The target was the IFT122 second beta-propeller domain-containing protein from Dinophyceae, possibly a single domain of it.

Target sequence: MLAYSGSNMLCIKTGNFPPHMQKLQGFVVGFKGSKIFCLHYISMQTIDVPQSASLYRYMEKKDFETAYRVGCLGVTEADWRLLALDALQNLRFDIARKAFIRIRDVRYIDLLNRITQQYGHKASLTHDEEMLVTAQVLAFQGKYGEAAQHYGRARAFHAAVEM

Starting antibody Fv, with each chain numbered sequentially: VH: EVKLVESGPELKKPGETVKISCKASGFTSTFSLTNWVKQAPGKGLKWMGWIFVRLGIPTYADDFKGRFAFSLETSASTAYLQINNLKNEDTATYFCARFDLSLGLEPYWGQGTTLTVSS VL: DIVMTQAPATLSVTPGDRVSLSCRASQSISSGLYWYQQKSHESPRLLLKYASTLDSGIPSRFSGSGSGSDFTLTINSVEPEDVGMYYCQNLYSVHYTFGGGTKLEIK

Computed backbone of the complex, before any changes:
């Protein structure tokens, strides 16, 4: 992480991520983690710098590994939840689980533990398995009609009727 | 041009249902949160919750779990706030606000929808 | 939920005064705080993002400071058009709660 100031602007450059810009009164005198220490007149203040915009840019590219690493540099609780939900929608269970752990969502962690127990030893899921997992997630979310539809695509007619 | 246009004023009786719309235009991304905000006459802004436009998954404030439902049109260009079993205390202006996640939570506000609930 | 507390409830000032509006979060929200101005019968107008970043088109007399749980909006030299309500909003937690507001009025 590089932090510098000029023309009343704070610029934060972290690796290959896009720079973060914001207005600054005073001078940068140091940083630690996601905190920037600034001297303004005779007082010291701390600025926390979230990496939220970079997070969503990697999510748009479906680069969930990089999105997770960006999140670890400092993002909000809301950002972690949105990453978790989007990763789950894209069947990226490891990333979704890690993100739900960070916000301590025990219900979703339990769901992901069950999915991992059912499918965790596979390199990839078949199309039918993807439909079944998608149905399991939808049912967990209370979307029972959509869950039944995915069961019908993946299973024999009698299983879809049991929904 | 990026904008949100809400549906027109509503006059309702207690026990009825209302559905307020918020039409987005000029947005190029579904990485956004459409928020709903209540402001009763003479009162402050009260956050009701949001819906994640990309996934159609809502989050509600505790006081708005129950009679309140957020939804999206199939195209995701229009968001809806539905209030069931209307009560007199639902009289308020309801704003939609769409926060663009890719632009660092840049907010775009609708003009507000006035709801009057009276016997 | 994170409770946002604004003080004072009403602030009466003379044009040209330097004023400060307080917003306190019940727990740390880092710098995940927006400031809004709302005039009668209008939608909220964004003033500041992330506690201190001035939104495009907002006059430079507005500034923000703070991080963690204590935040301040400062108007360097109040003008008559600054009359209205001022709200802070938490965007750190999943619930984007507002403060109760501060009314700014001219004596």
């Amino acid at each position: 992480m590089l932090a510098y100031s000029g023309s009343n602007m704070l610029c934060i450059k972290t690796g290959n991520f896009p720079p973060h810009m914001q207005k600054l009164q005073g001078f940068v005198v140091g940083f630690k983690g996601s905190k920037i220490f600034c001297l303004h007149y005779i007082s010291m203040q701390t600025i926390d710098v979230p990496q939220s915009a970079s997070l969503y840019r990697y999510m748009e590219k479906k680069d969930f590994e990089t999105a997770y690493r960006v999140g670890c540099l400092g993002v909000t609780e809301a950002d972690w939840r949105l990453l978790a939900l989007d990763a789950l929608q894209n069947l990226r269970f490891d990333i979704a689980r890690k993100a739900f752990i960070r916000i301590r969502d025990v219900r979703y962690i339990d769901l992901l533990n069950r999915i991992t127990q059912q499918y965790g030893h596979k390199a990839s899921l078949t199309h039918d398995e993807e439909m079944l997992v998608t149905a399991q997630v939808l049912a967990f979310q209370g979307k029972y009609g959509e869950a039944a539809q995915h069961y019908g695509r993946a299973r024999a007619f009698h299983a879809a009727v049991e929904m | 041009e990026v904008k949100l246009v809400e549906s027109g004023p509503e006059l309702k009786k207690p026990g009825e249902t209302v559905k307020i719309s918020c039409k987005a235009s000029g947005f190029t991304s579904t990485f956004s949160l459409t928020n709903w905000v209540k402001q009763a006459p003479g009162k402050g802004l009260k956050w009701m919750g949001w819906i994640f436009v990309r996934l159609g998954i809502p989050t509600y404030a505790d006081d708005f779990k129950g009679r309140f439902a957020f939804s999206l049109e199939t195209s995701a260009s229009t968001a809806y706030l539905q209030i069931n079993n209307l009560k007199n205390e639902d009289t308020a202006t309801y704003f939609c606000a769409r926060f663009d996640l890719s632009l660092g939570l840049e907010p775009y506000w609708g003009q507000g929808t006035t709801l009057t609930v009276s016997s | 939920d994170i409770v946002m507390t604004q003080a004072p409830a009403t602030l009466s000032v003379t044009p040209g005064d330097r004023v400060s509006l307080s917003c306190r979060a019940s727990q740390s929200i880092s710098s995940g705080l927006y400031w809004y101005q709302q005039k009668s019968h209008e939608s909220p107008r964004l003033l500041l993002k992330y506690a201190s970043t001035l939104d495009s088109g907002i006059p430079s007399r507005f500034s923000g400071s703070g991080s963690g749980s204590d935040f301040t909006l400062t108007i360097n030299s109040v003008e008559p058009e600054d009359v209205g309500m001022y709200y802070c909003q938490n965007l750190y937690s999943v619930h984007y709660t507002f403060g109760g507001g501060t009314k700014l009025e001219i004596k």

All structures and effects on binding described here were computed, and none was tested by experiment.

In the first trial, changing heavy leucine 33 to aspartate was predicted to decrease affinity sharply. The leucine, in CDR-H1, had packed against Leu82 on a target helix. The aspartate variant yielded no reliable pose, so its contacts could not be read. A carboxylate is costly to strip of water, and a neighboring leucine offers it nothing in return, which may explain the loss.

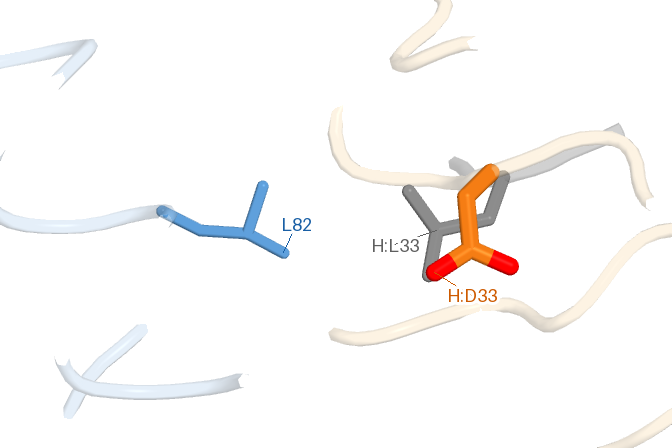
Heavy leucine 33 to aspartate beside target Leu82, with the old side chain gray, the new one orange and target residues blue. Only one of the repeated predictions is pictured each time, with dashes for its possible hydrogen bonds; some don't hold up in repeat predictions, and the text doesn't count them.

Introducing a change of heavy leucine 101 to isoleucine greatly lowered predicted binding. From CDR-H3, the leucine had reached both Tyr56 and Leu82 of the target, whereas isoleucine kept only Tyr56. Heavy Ser29 also lost its hydrogen bond to target Glu60, and light Tyr50 left target Pro50. New contacts from heavy Gly56 and Ile57 to target Lys143 and Gln141 did not compensate. Isoleucine branches closer to the backbone than leucine, and that shape apparently could not bridge the two target residues.

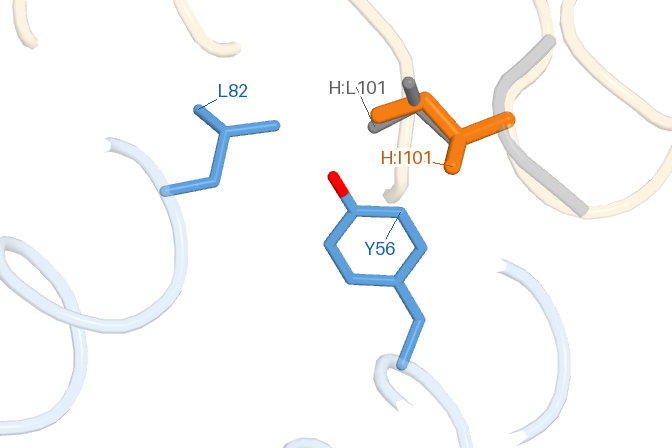
Heavy leucine 101 to isoleucine near target Tyr56 and Leu82, with the old binder laid onto the new pose.

For the heavy serine 102 to asparagine variant, modeled binding was essentially unchanged. This CDR-H3 serine had hydrogen-bonded to target Glu60, while asparagine only grazed Ala53, Tyr56, Arg57 and Glu60. Heavy Ser29 lost its own bond to Glu60, and heavy Ile57 gained contact with target Leu85. The hydrogen bonds to Glu60 therefore seemed replaceable, as is common where water can supply the same interaction.

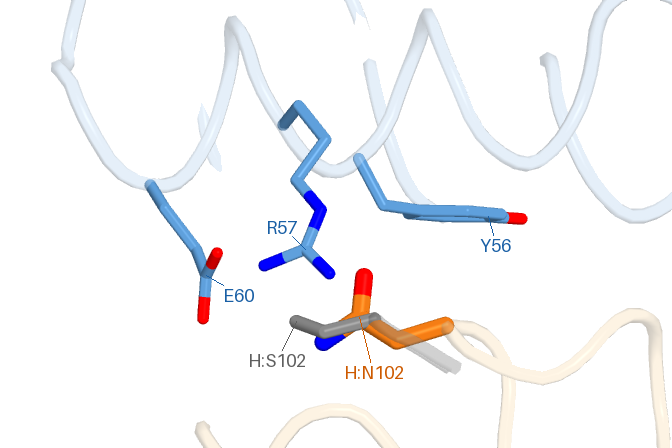
Heavy serine 102 to asparagine, with target Tyr56, Arg57 and Glu60.

For the binder carrying heavy leucine 55 to arginine, the predicted association was strongly disfavored relative to the parent. The leucine, in CDR-H2, had rested against target Leu85 and Gln89. With arginine, no dependable pose emerged. Although the acidic Asp86 lay nearby on the target, a long, charged side chain was probably a poor substitute for compact nonpolar packing.

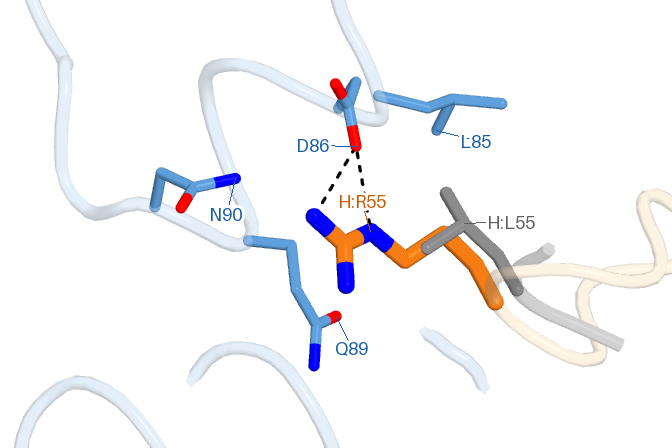
Heavy leucine 55 to arginine, with target Leu85, Asp86, Gln89 and Asn90.

When light serine 30 was changed to glycine, the prediction was steady binding. The CDR-L1 serine had formed a hydrogen bond with Asp48 on a target strand, and glycine, lacking a side chain, made only slight contact there. That bond evidently contributed little.

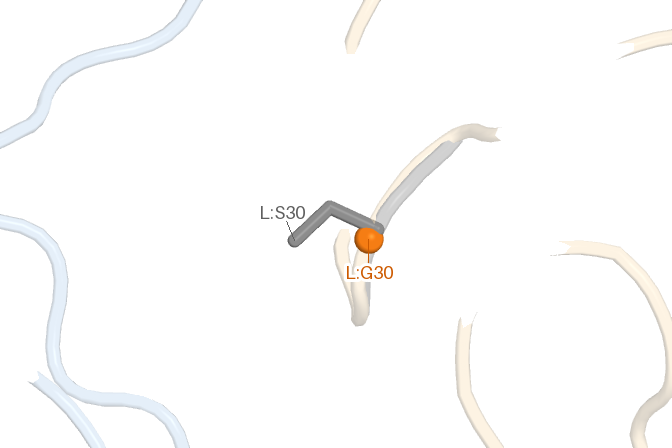
Light serine 30 to glycine, with the old binder laid onto the new pose and no target residue close enough to be drawn.

Computed binding after the change of light serine 52 to leucine was on par with that of the parent. The serine, in CDR-L2, had only brushed target Gln22 and Lys23. Leucine packed against target Ile47 instead, while light Tyr96 lost contact with target Ala78. The new hydrophobic contact may have been offset by that loss, or may have been too peripheral to matter.

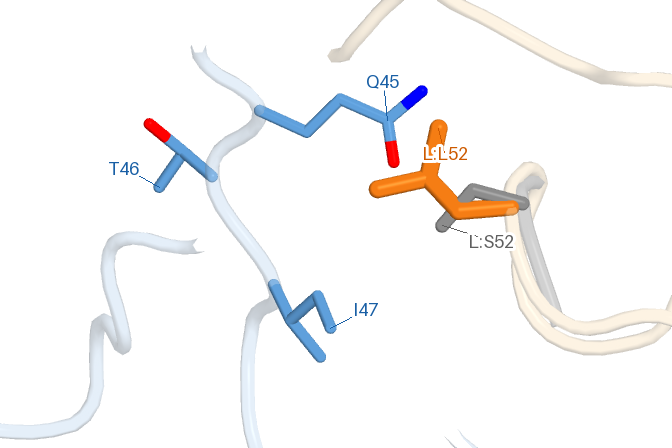
Light leucine in place of serine 52 near target Gln45, Thr46 and Ile47, with the old binder laid onto the new pose.

With light leucine 54 changed to proline, affinity was expected to stay put. Neither residue made lasting contact with the target from this CDR-L2 position. Proline restricts the backbone, but any such effect did not appear to reach the interface.

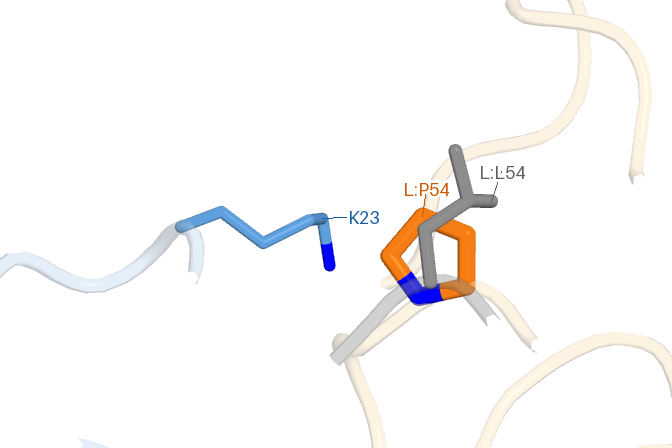
Light leucine 54 to proline, with target Lys23.

Replacing heavy phenylalanine 52 with tryptophan left predicted binding intact. The CDR-H2 phenylalanine had packed against target Leu82, and the larger indole extended this contact to Met59, Leu85 and Asp86. Heavy Leu105 also met target Tyr56, but light Val94 and Tyr96 lost their packing with target Glu77 and Ala78, respectively. The site had room for a larger ring, although gains on the heavy chain may have been canceled by losses on the light chain.

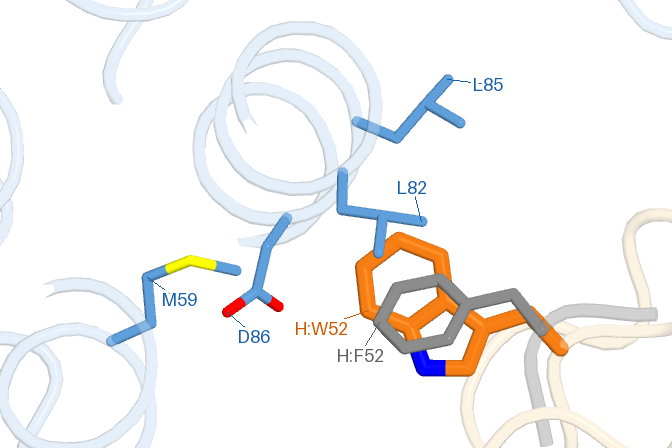
Heavy phenylalanine 52 to tryptophan, with target Met59, Leu82, Leu85 and Asp86.

For the heavy leucine 33 to phenylalanine variant, predicted binding deteriorated severely. The leucine's contact with target Leu82 gave way to a complex that could not be placed with confidence. Phenylalanine preserved hydrophobicity, yet fared badly just as aspartate had. Together, the two variants suggested that this position needed leucine's size and shape as well as its nonpolar character.

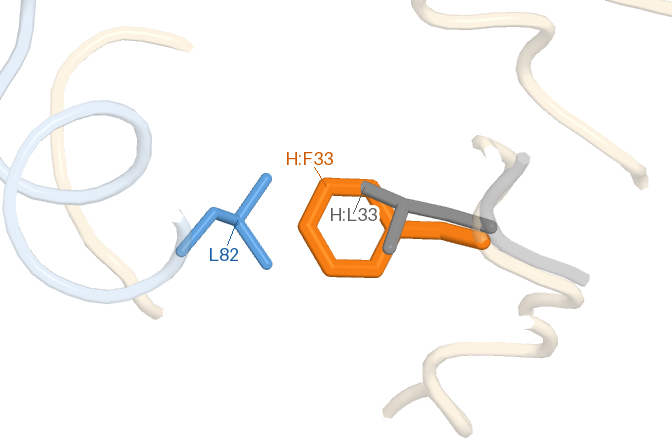
Heavy leucine 33 to phenylalanine beside target Leu82.

For the binder carrying heavy glycine 56 to phenylalanine, the modeled association was comparable to the parent's. Both residues made only glancing contact from CDR-H2 with Lys143 in a target loop. The pose shifted, bringing heavy Ile57 against target Leu85 and parting light Tyr96 from target Ala78. The added ring was accommodated but found little surface to cover.

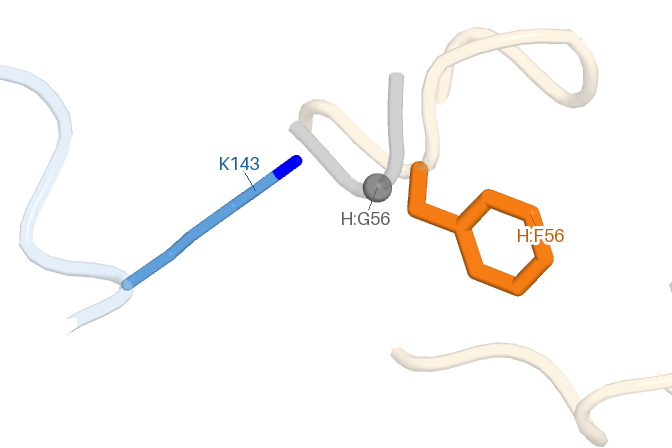
Heavy glycine 56 to phenylalanine, with target Lys143.

When light tyrosine 50 was changed to serine, predicted binding held steady. The CDR-L2 tyrosine had lain against target Pro50, and serine kept no consistent contact. Elsewhere, heavy Arg54 was no longer close to the similarly charged target Lys62. Either the ring's packing was worth little, or relief of that repulsion balanced its removal.

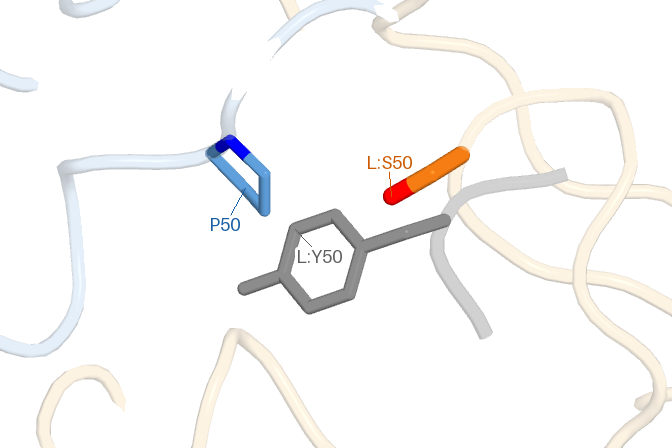
Light tyrosine 50 to serine, with target Pro50.

Computed binding after the change of light threonine 53 to isoleucine matched that of the parent. Threonine had skimmed target Gln22, and isoleucine skimmed both His20 and Gln22. Extra hydrophobicity at this CDR-L2 position presumably bought nothing because the side chain never packed closely.

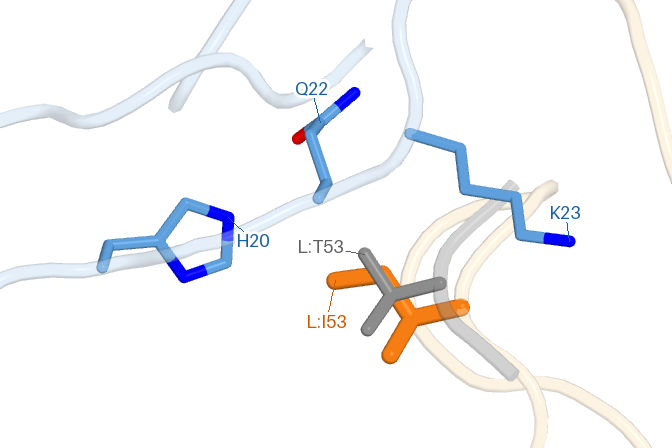
Light threonine 53 to isoleucine, with target His20, Gln22 and Lys23.

With heavy phenylalanine 31 changed to tyrosine, affinity was predicted to increase. The CDR-H1 phenylalanine had packed against target Tyr56, Met59, Glu60 and Asp86. Tyrosine kept all but the Tyr56 contact and added a hydrogen bond to Asp86. Heavy Ile57 and light Val94 gained packing with target Leu85 and Ala78, respectively. Meanwhile, heavy Arg54 stopped packing against Asp86, and light Tyr92 lost its backbone hydrogen bonds to target Glu77 and Ala78.

The likely advantage was a hydroxyl able to donate to a carboxylate from a ring that was already well seated. This variant became the parent.

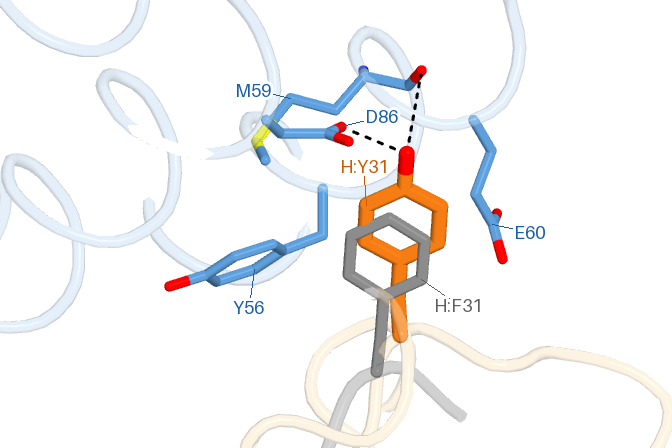
Heavy phenylalanine 31 to tyrosine, with target Tyr56, Met59, Glu60 and Asp86.

Introducing light serine 31 to threonine left expected binding where it was. This CDR-L1 serine had bonded to the backbone of target Asp48 in the starting design, but had no stable contact in the current parent. Threonine only just reached Asp48, apparently too lightly to matter.

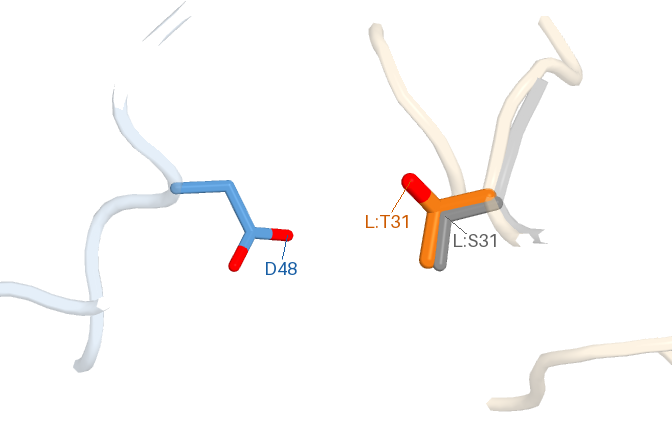
Light serine 31 to threonine near target Asp48, with the old binder laid onto the new pose.

For the heavy leucine 55 to phenylalanine variant, modeled binding deteriorated greatly. Leucine had packed against target Leu85 and Gln89. Phenylalanine retained Gln89, met Asp86 and formed a backbone hydrogen bond to target Lys143, but it lost Leu85. Trading a hydrophobic partner for polar ones was a plausible cause. Since arginine had also fared badly here, the site appeared to favor a moderately sized aliphatic side chain.

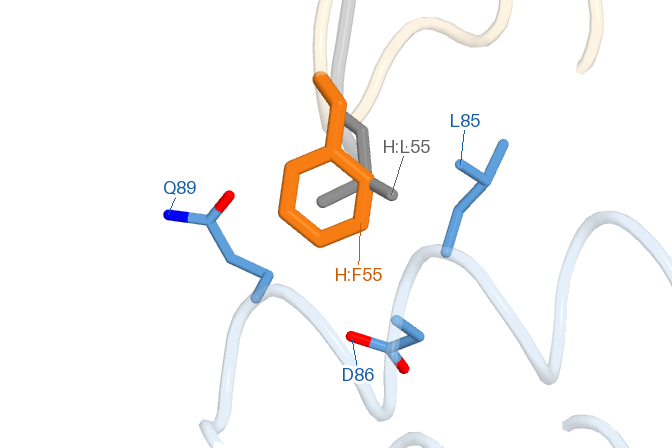
Heavy leucine 55 to phenylalanine, with target Leu85, Asp86 and Gln89.

For the binder carrying heavy serine 102 to methionine, the predicted association was favored over the parent's. In that parent, the serine's contact was a backbone hydrogen bond with target Arg57. Methionine instead packed along target Tyr56, Arg57 and Glu60, as the pose shifted and heavy Ser29 lost its bond to Glu60.

Charged residues carry nonpolar methylene groups, and a flexible methionine could plausibly cover these along with the tyrosine ring. The shorter, polar asparagine had only grazed the same surface in the earlier parent, without benefit. Methionine was carried forward alongside heavy Tyr31.

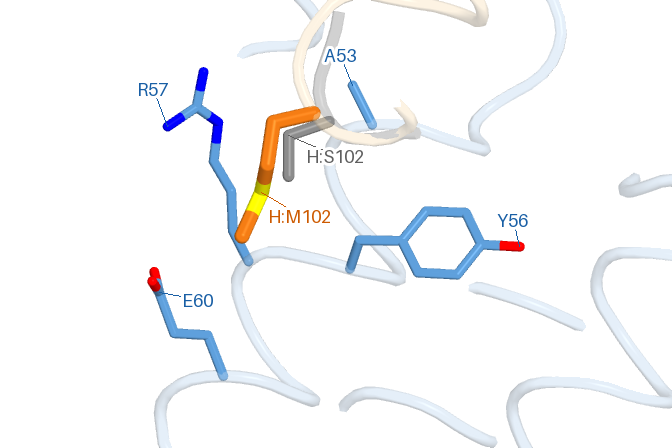
Heavy serine 102 to methionine near target Ala53, Tyr56, Arg57 and Glu60, with the old binder laid onto the new pose.

When heavy arginine 54 was changed to lysine, the prediction was again steady binding. From CDR-H2, arginine had formed a salt bridge with target Asp86 while lying near the positive charge of target Lys62. Lysine barely reached Asp86 and avoided the close approach to Lys62. An attraction and a repulsion may thus have been removed together, and the arginine was retained.

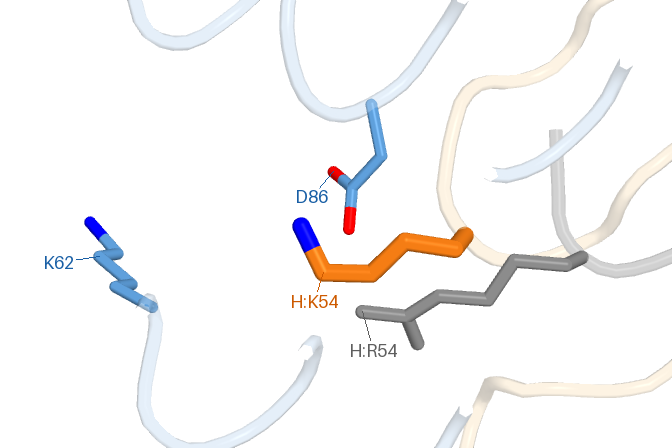
Heavy arginine 54 to lysine, with target Lys62 and Asp86.

The best design overall combined heavy phenylalanine 31 to tyrosine with heavy serine 102 to methionine. Its predicted binding was far better than that of the starting antibody, and its interface was modeled with confidence.

Final sequence: VH: EVKLVESGPELKKPGETVKISCKASGFTSTYSLTNWVKQAPGKGLKWMGWIFVRLGIPTYADDFKGRFAFSLETSASTAYLQINNLKNEDTATYFCARFDLMLGLEPYWGQGTTLTVSS VL: DIVMTQAPATLSVTPGDRVSLSCRASQSISSGLYWYQQKSHESPRLLLKYASTLDSGIPSRFSGSGSGSDFTLTINSVEPEDVGMYYCQNLYSVHYTFGGGTKLEIK

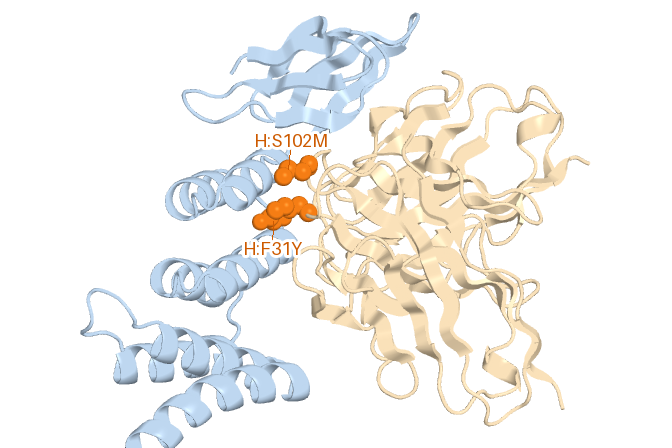
The final complex, with the target pale blue, the binder pale orange and the side chains that differ from the start as orange spheres.

The predictions favored a binder whose heavy chain covered the helical surface around target Tyr56, Leu82 and Leu85. Heavy Leu33, Trp50, Phe52 and Leu101 converged on Leu82, with Leu101 also reaching Tyr56, while heavy Leu55 and Ile57 covered Leu85. Leucine was preferred to every alternative tried at heavy 33, 55 and 101, whereas heavy 52 accepted either phenylalanine or tryptophan.

Beside this core, the models favored an aromatic hydrogen-bond donor at heavy 31, where tyrosine in the final complex bonded to target Asp86 and the backbone of Met59. At heavy 102 they favored a long, flexible nonpolar side chain lying along target Tyr56, Arg57 and Glu60. Heavy 54 tolerated either arginine or lysine. The light chain contributed packing from Val94 to target Glu77 and Arg81, and none of the changes tried in its first two loops made an appreciable predicted difference.

The changes to avoid, by these predictions, were charge or aromatic bulk at heavy 33 and 55, and branching next to the backbone at heavy 101. Added contact alone was a poor guide, and the favored changes preserved the close-fitting leucines while making fuller use of the surface beside them.